Student: Which surface of the target does this nanobody cover?

Tutor: It covers a helical face and the neighboring loops of a two-component system response regulator from Burkholderiales, where leucine and methionine side chains are bordered by charged residues. Structures and outcomes here are computed rather than measured, with each effect drawn from comparing modelled interfaces.

Student: The target sequence is: MRILYVEDNCELREAMGMLLESDERQVTVCATAEEALQHDAREPFDLVITDVTLPGMTGTDLARCLLGKHPARWLVLCSGYQFAQEGATALGPNVRALLKPFDMDELEMLLDEVEAGLQATRLS

The starting nanobody is: QLQLVESGGGLVQAGGSMRLSCAASGSIEGDIMGWHRQAPGKQRELVAAIDGERSRYDDSVKGRFTISRDNTKNTVYLQMNSLKVEDTAVYYCARYILTPPFEVYWGQGTQVTVSS

Co-folded model of the target and the binder:
């Protein structure tokens, strides 16, 4: 599974990128939504995980751009404010919200859901 | 005000072993913790990170270094085996805060010197 992780704090970005990596996961990290669009344009990611609050273009603006290309794209939006899960799925069928602060178990549960969804799509 | 204090550094011969400790002034349970290092004239680099019991390593130290934690002592460890001269650096403990304002807390660092 190819994951793009978007986080503007450098050290947190590096730590999260390292922790998300596994034999089954290839993680690319970037600092801005603009960089994320460039990375995805070269080769689309299976999952994009982004903070909503970013310098410049927001994570929700990024999500709209990515969904414009691939409407069924898996996205996780990380927010420090209450963001109803229904609001996230209104953006797309495979968009999820993760309210900060979250623990790594919550994120891992979402990753399991994404992996299951990607496998179901490949078999159908 | 969480404080992090590293200890256990010093001089060691190549091929040797050393264990670093990072004592926190408060609970570290549920936190992401890590070790960074900064060699002379280089940028600080992430060496290892741990979340709960899951650990990850930079490729340069994989198989030689082990990060671990003891939540009852609020302490994170870095066991370093098969040390090489290129492992010479100041080693920093880090705590990654996932709540706003999303800060990283650093220790003061401990010097590790690997002699040939």

Take D51E/R54L in the binder's CDR2. D51 rests against target L19 and M104. R54 hydrogen-bonds to the target's L19 backbone, forms a salt bridge with its E108 and lies near its like-charged R25. What is the effect on affinity?

Tutor: Predicted affinity decreases. The complex has no reliable modelled arrangement, so contacts cannot explain the loss or assign it to either substitution. The start remains our working design, the one each new design is built on and compared with.

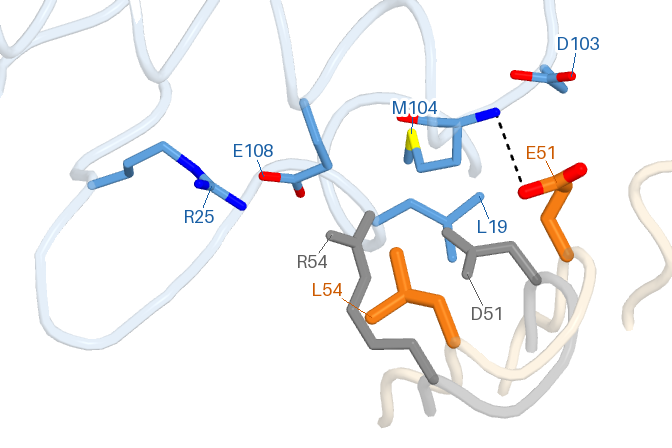
D51E/R54L near target L19, R25, M104 and E108, with old side chains gray, new ones orange and target residues blue. Throughout, dashed lines are the polar contacts of just the one model drawn; the discussion ignores those that don't recur across predictions.

Student: Does D51F/D58V make a better or a worse binder? D51 meets target L19 and M104, while D58, also in CDR2, only grazes target M18.

Tutor: A far better one in the prediction, and it becomes the working design. F51 nestles among target M16, L19, F102, D103 and M104, while V58 stays peripheral. Replacing a carboxylate with an aromatic ring in this largely hydrophobic patch probably explains the gain, though neither substitution is tested alone.

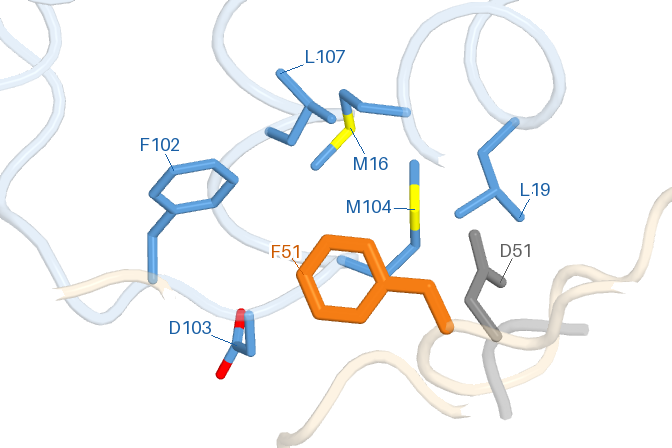
D51F with target M16, L19, F102, D103 and M104.

Student: Should I expect R56K/T99Y to change binding? In CDR2, R56 lies against target M18 and L19 and hydrogen-bonds to the E21 backbone. In CDR3, T99 touches target P101.

Tutor: Expect it to stay about the same, so neither substitution is kept. K56 and Y99 reproduce the old contacts, and lysine, long and positive like arginine, plausibly does the same job.

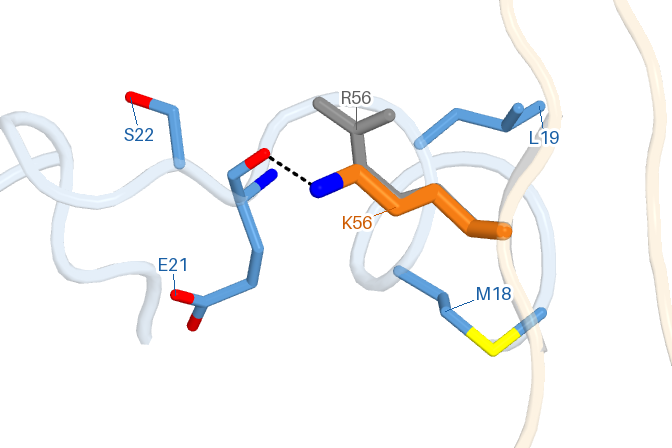
R56K with target M18, L19 and E21.

Student: Suppose the working design acquires Y57W/T99Y. Y57 in CDR2 hardly reaches target M18, and T99 sits against target P101. Which way does binding move?

Tutor: Probably nowhere; the prediction is flat, and the pair is left out. W57 remains marginal and Y99 still meets target P101, so the larger rings seem to find little extra surface.

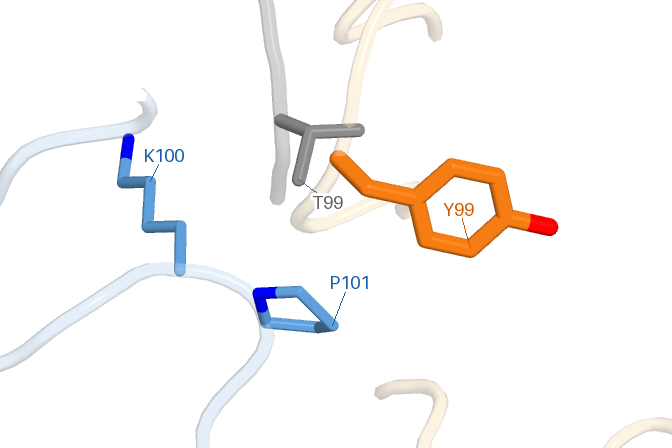
T99Y with target K100 and P101.

Student: Does R56N push affinity up or down? The arginine contacts target M18, L19 and the E21 backbone.

Tutor: Up, by the prediction, and N56 joins the working design. It hydrogen-bonds to the backbones of target M18 and E21 while still leaning on M18. Binder R54 also gains a bond to the E21 backbone, but loses its salt bridge to target E108. A short, neutral amide apparently suits this exposed backbone better than a long, positive side chain.

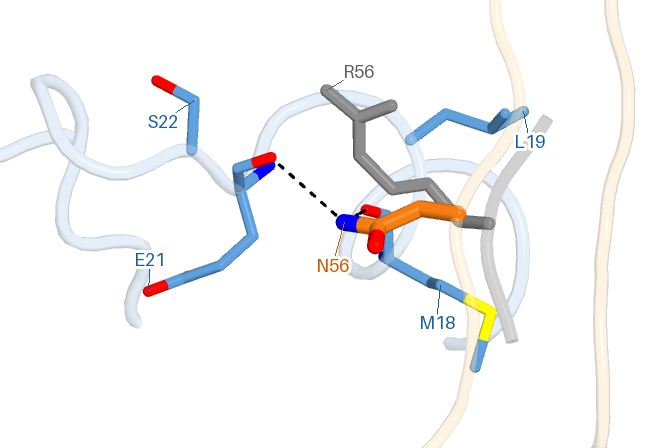
R56N with target M18, L19, E21 and S22.

Student: How does R54G/V58I affect affinity? R54 now bonds to the backbones of target L19 and E21 and lies along L19 and M104. V58 skims target M18.

Tutor: Computed affinity falls, and the working design stands. G54 scarcely reaches target L19, and I58 is as peripheral as the valine. Losing the arginine's hydrogen bonds and packing is the likely cause, although the pairing leaves that unproven.

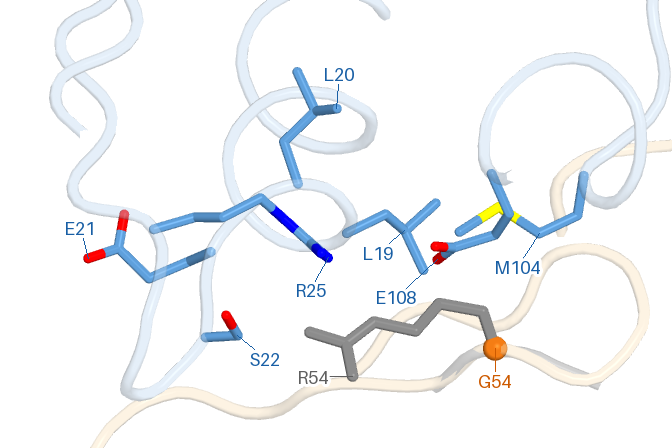
R54G with target L19, E21, R25 and M104.

Student: Is the binder better or worse with A49F/N56L? A49 in CDR2 sits against target L19, and N56 bonds to the target backbone at M18 and E21.

Tutor: Far worse, as predicted, so both are discarded. There is no trustworthy pose to inspect. Phenylalanine may crowd a space sized for alanine, and leucine's side chain cannot form hydrogen bonds, so either could be responsible.

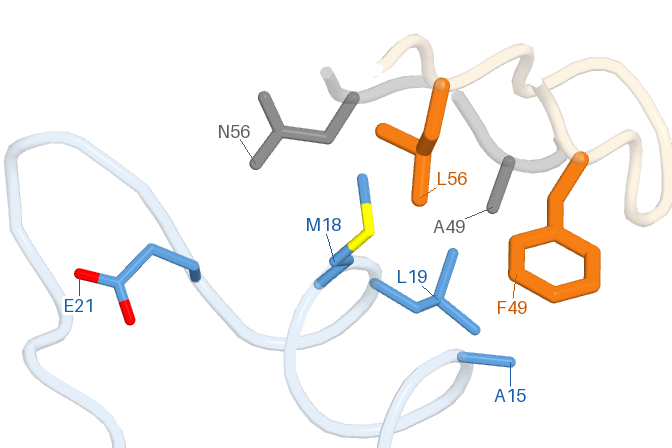
A49F/N56L with target A15, M18, L19 and E21.

Student: Would F51L/L98Y leave binding intact? F51 occupies the patch between target M16, L19 and M104, while L98 in CDR3 touches target L12 and P101.

Tutor: It changes predicted binding for the worse and is not adopted. L51 retains only target M104, whereas Y98 keeps the leucine's partners and adds target K100 and F102. Poorer filling at binder position 51 may outweigh those additions, or the tyrosine may carry its own cost.

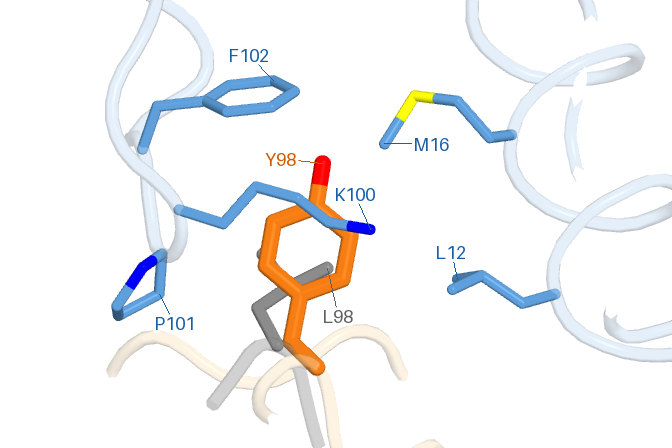
L98Y with target L12, K100, P101 and F102.

Student: Where would binding go with L98Q/V104K, both in CDR3? L98 contacts target L12 and P101, and binder V104 rests on target E11.

Tutor: Upward, the prediction says, and this becomes the working design. Q98 lies against target P101 and F102, bonds to that phenylalanine's backbone, and uses its own backbone to hydrogen-bond with target K100. Binder K104 forms a salt bridge with target E11. Both substitutions give polar target groups a complementary partner, a plausible benefit whose shares cannot be separated.

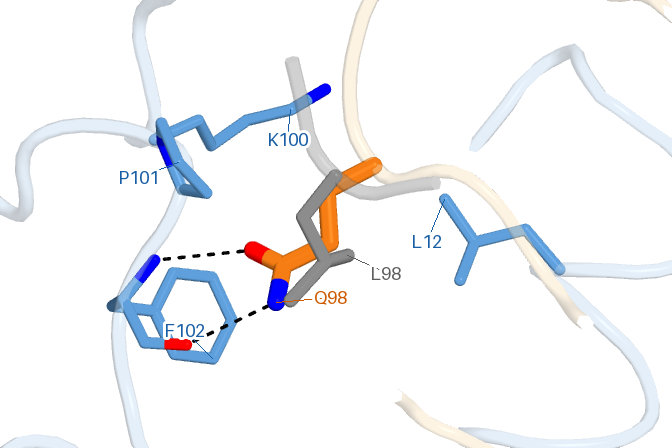
L98Q with target L12, K100, P101 and F102.

Student: What is your view of N56M/Y96G, up or down? N56 bonds to the target's M18 and E21 backbones, and Y96 in CDR3 covers target E11, L12 and A15.

Tutor: Predicted affinity goes sharply down, so the working design holds. The binder cannot be placed with confidence, leaving only chemical inference: methionine lacks the amide's hydrogen-bonding groups, and glycine removes a whole ring from the helix surface.

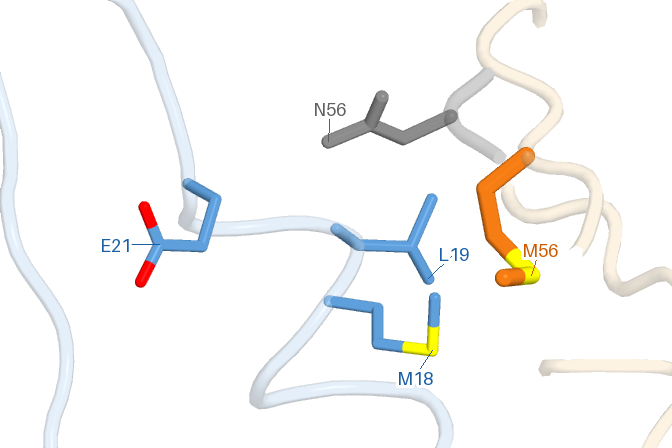
N56M with target M18, L19 and E21.

Student: Evaluate S55R for me. This CDR2 serine only brushes target L19.

Tutor: There is no discernible effect on predicted affinity, and serine stays. R55 is just as loosely associated with L19, suggesting that its extra length goes unused.

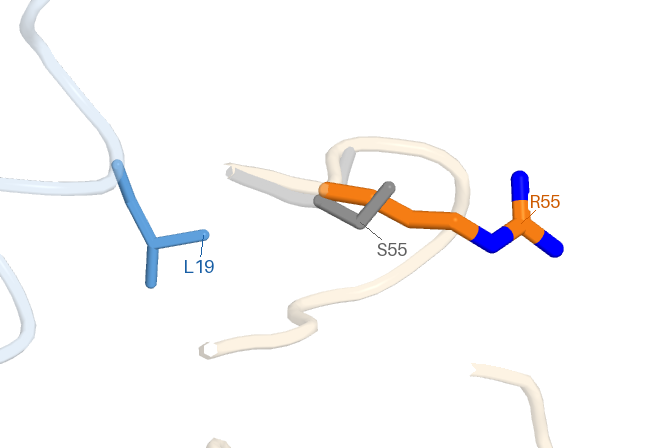
S55R with target L19.

Student: Does I97W give a better or a worse binder? I97 in CDR3 has minimal contact with target L12.

Tutor: Neither; it is computed to be comparable and is not retained. W97 hardly meets L12 either. Even between interface residues, a side chain can apparently contribute little.

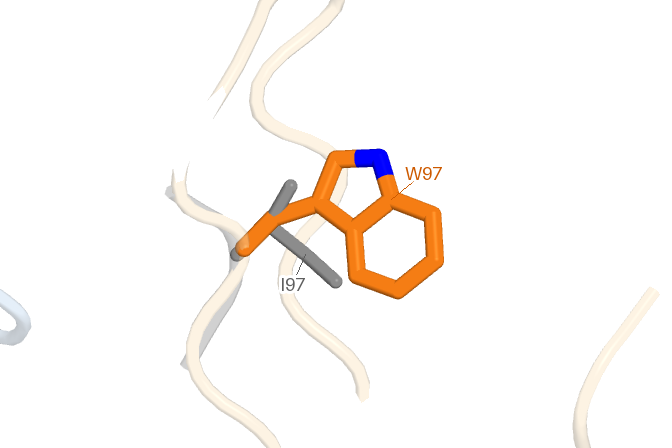
I97W, with no target residue near enough to be drawn.

Student: Should S55D alter binding, given the serine's glancing contact with target L19?

Tutor: Modelled binding is left intact, and serine again stays. D55 remains at the fringe. Since either charge is tolerated, this position probably has little electrostatic influence on the interface.

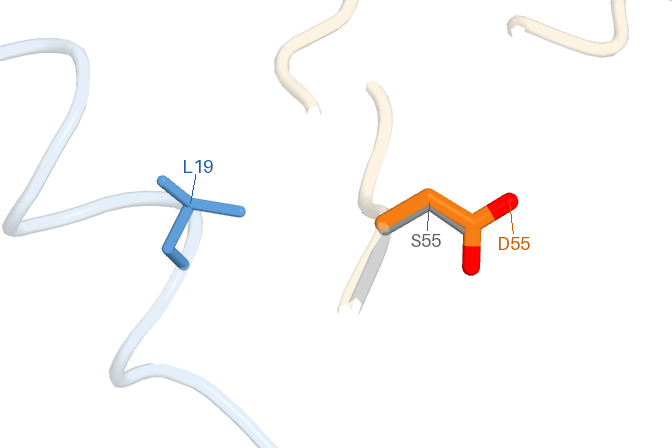
S55D with target L19.

Student: Imagine adding G52A/F102Y. G52 in CDR2 grazes target M104, and the binder's own F102, in CDR3, now scarcely touches target N9. Which direction does binding take?

Tutor: It stays flat in the prediction, so neither is carried forward. Binder Y102 settles against target N9 while A52 remains marginal. That added contact seems too minor to matter.

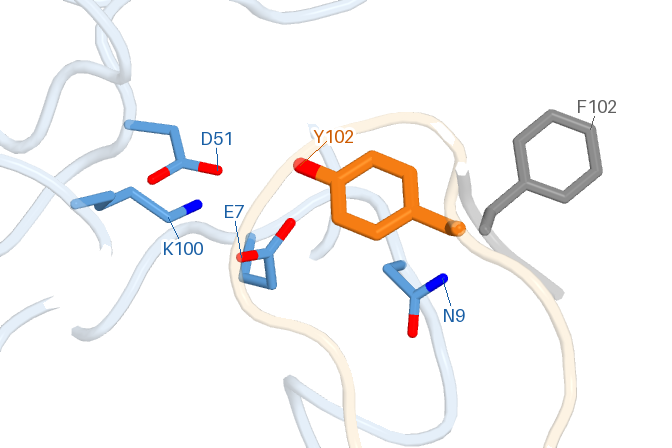
Binder F102Y with target E7, N9 and K100.

Student: Would F51M/Y96W raise or lower affinity? F51 contacts target M16, L19 and F102 through M104, and Y96 lies over target E11, L12 and A15.

Tutor: Lower it, according to the prediction, and the working design is unchanged. M51 loses target M16 and L19. W96 preserves the tyrosine's contacts and adds a hydrogen bond to the target's E11 backbone. That points toward the missing phenyl ring, without clearing the tryptophan.

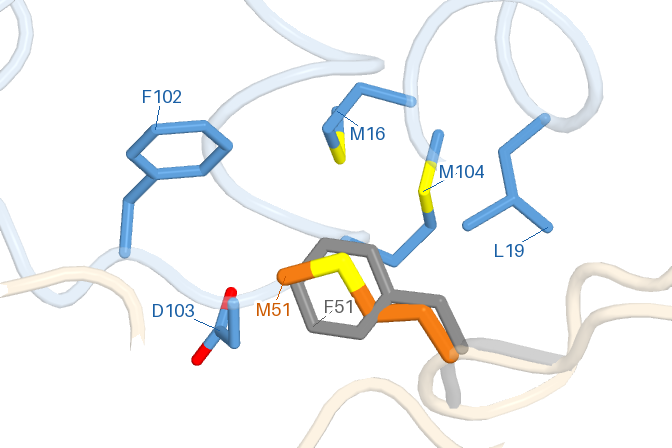
F51M with target M16, L19, F102 and M104.

Student: What does T99Y alone do to affinity? In the current working design, T99 leans on target K100.

Tutor: Nothing discernible is predicted, so threonine remains. Y99 reaches target P101 as well as K100, but extra contact along this loop seems to bring little, consistent with the earlier designs containing it.

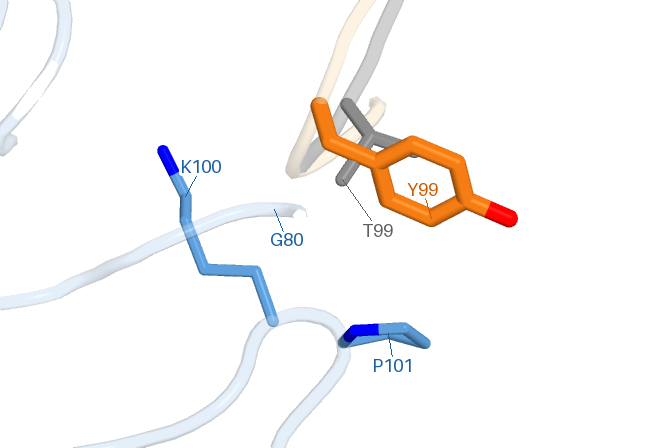
T99Y with target G80, K100 and P101.

Student: Is the binder improved or weakened by Y57F? Y57 makes only faint contact with target M18.

Tutor: Neither; predicted binding is comparable, and tyrosine stays. F57 is similarly remote, so the hydroxyl appears to matter little to the interface.

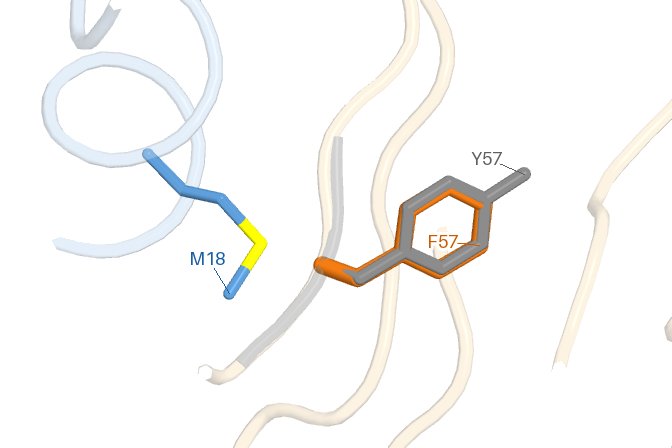
Y57F with target M18.

Student: Will F51I/T99W preserve binding or change it? F51 spans the patch from target M16 and L19 to F102 through M104, and T99 touches target K100.

Tutor: It is predicted to change it greatly for the worse, and both are dropped. I51 keeps only target L19 and M104, while W99 meets target G80 in place of K100. A branched, smaller side chain probably fills the patch poorly, though the bulky tryptophan may also contribute.

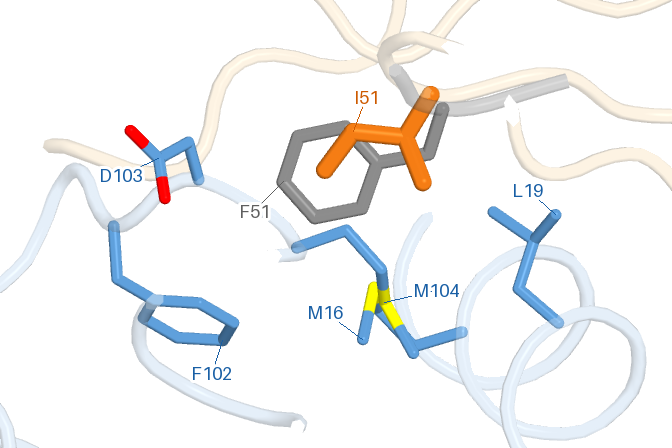
F51I with target M16, L19, F102 and M104.

Student: If the working design takes on A49Y/Q98Y, where does binding head? A49 touches target L19, while Q98 rests on target P101 and F102 and hydrogen-bonds with that loop.

Tutor: Steeply downward in the prediction, so neither is kept. No dependable pose emerges to explain it. Tyrosine may be too large at position 49, as suspected for phenylalanine, and at 98 it removes the amide that bonds to the target backbone.

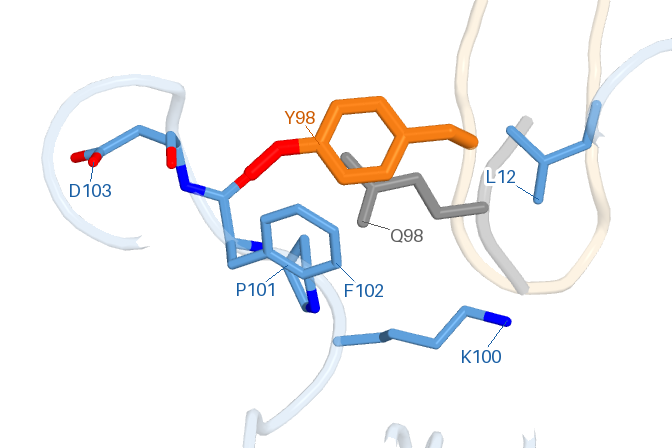
Q98Y with target L12, K100, P101 and F102.

Student: Which design comes out best overall?

Tutor: The one carrying D51F/R56N/D58V/L98Q/V104K, which has a confidently modelled interface and is predicted to bind far better than the start. Its sequence is: QLQLVESGGGLVQAGGSMRLSCAASGSIEGDIMGWHRQAPGKQRELVAAIFGERSNYVDSVKGRFTISRDNTKNTVYLQMNSLKVEDTAVYYCARYIQTPPFEKYWGQGTQVTVSS

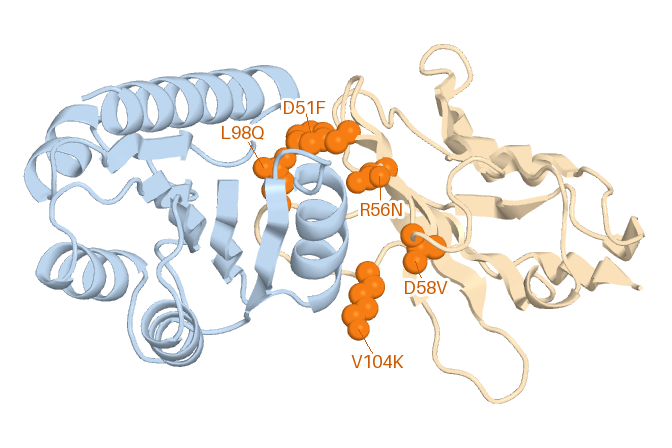
The whole final complex, with the target pale blue, the binder pale orange and side chains that differ from the start as orange spheres.

Student: What does this target want from a binder, then?

Tutor: The predictions favor a well-filled hydrophobic center with polar partners around it. Phenylalanine at binder position 51 spans target M16, L19, F102 and M104. Asparagine at 56 bonds to exposed target backbone and is the only gain isolated by a single substitution. Paired substitutions support arginine at 54 and glutamine at 98 for further backbone bonds, and lysine at 104 opposite target E11. The binder's small A49 and aromatic Y96 lie on the helix, along with framework L46 and W106, which are never varied.

The predictions disfavor designs with aliphatic replacements at 51, large rings at 49, glycine at 54 or 96, or hydrophobic side chains at 56, although each warning comes from paired substitutions. The changes tried at binder positions 52, 55, 57, 97 and 102, and tyrosine at 99, make little predicted difference, so added bulk or charge seems useful only where the target offers a matching partner.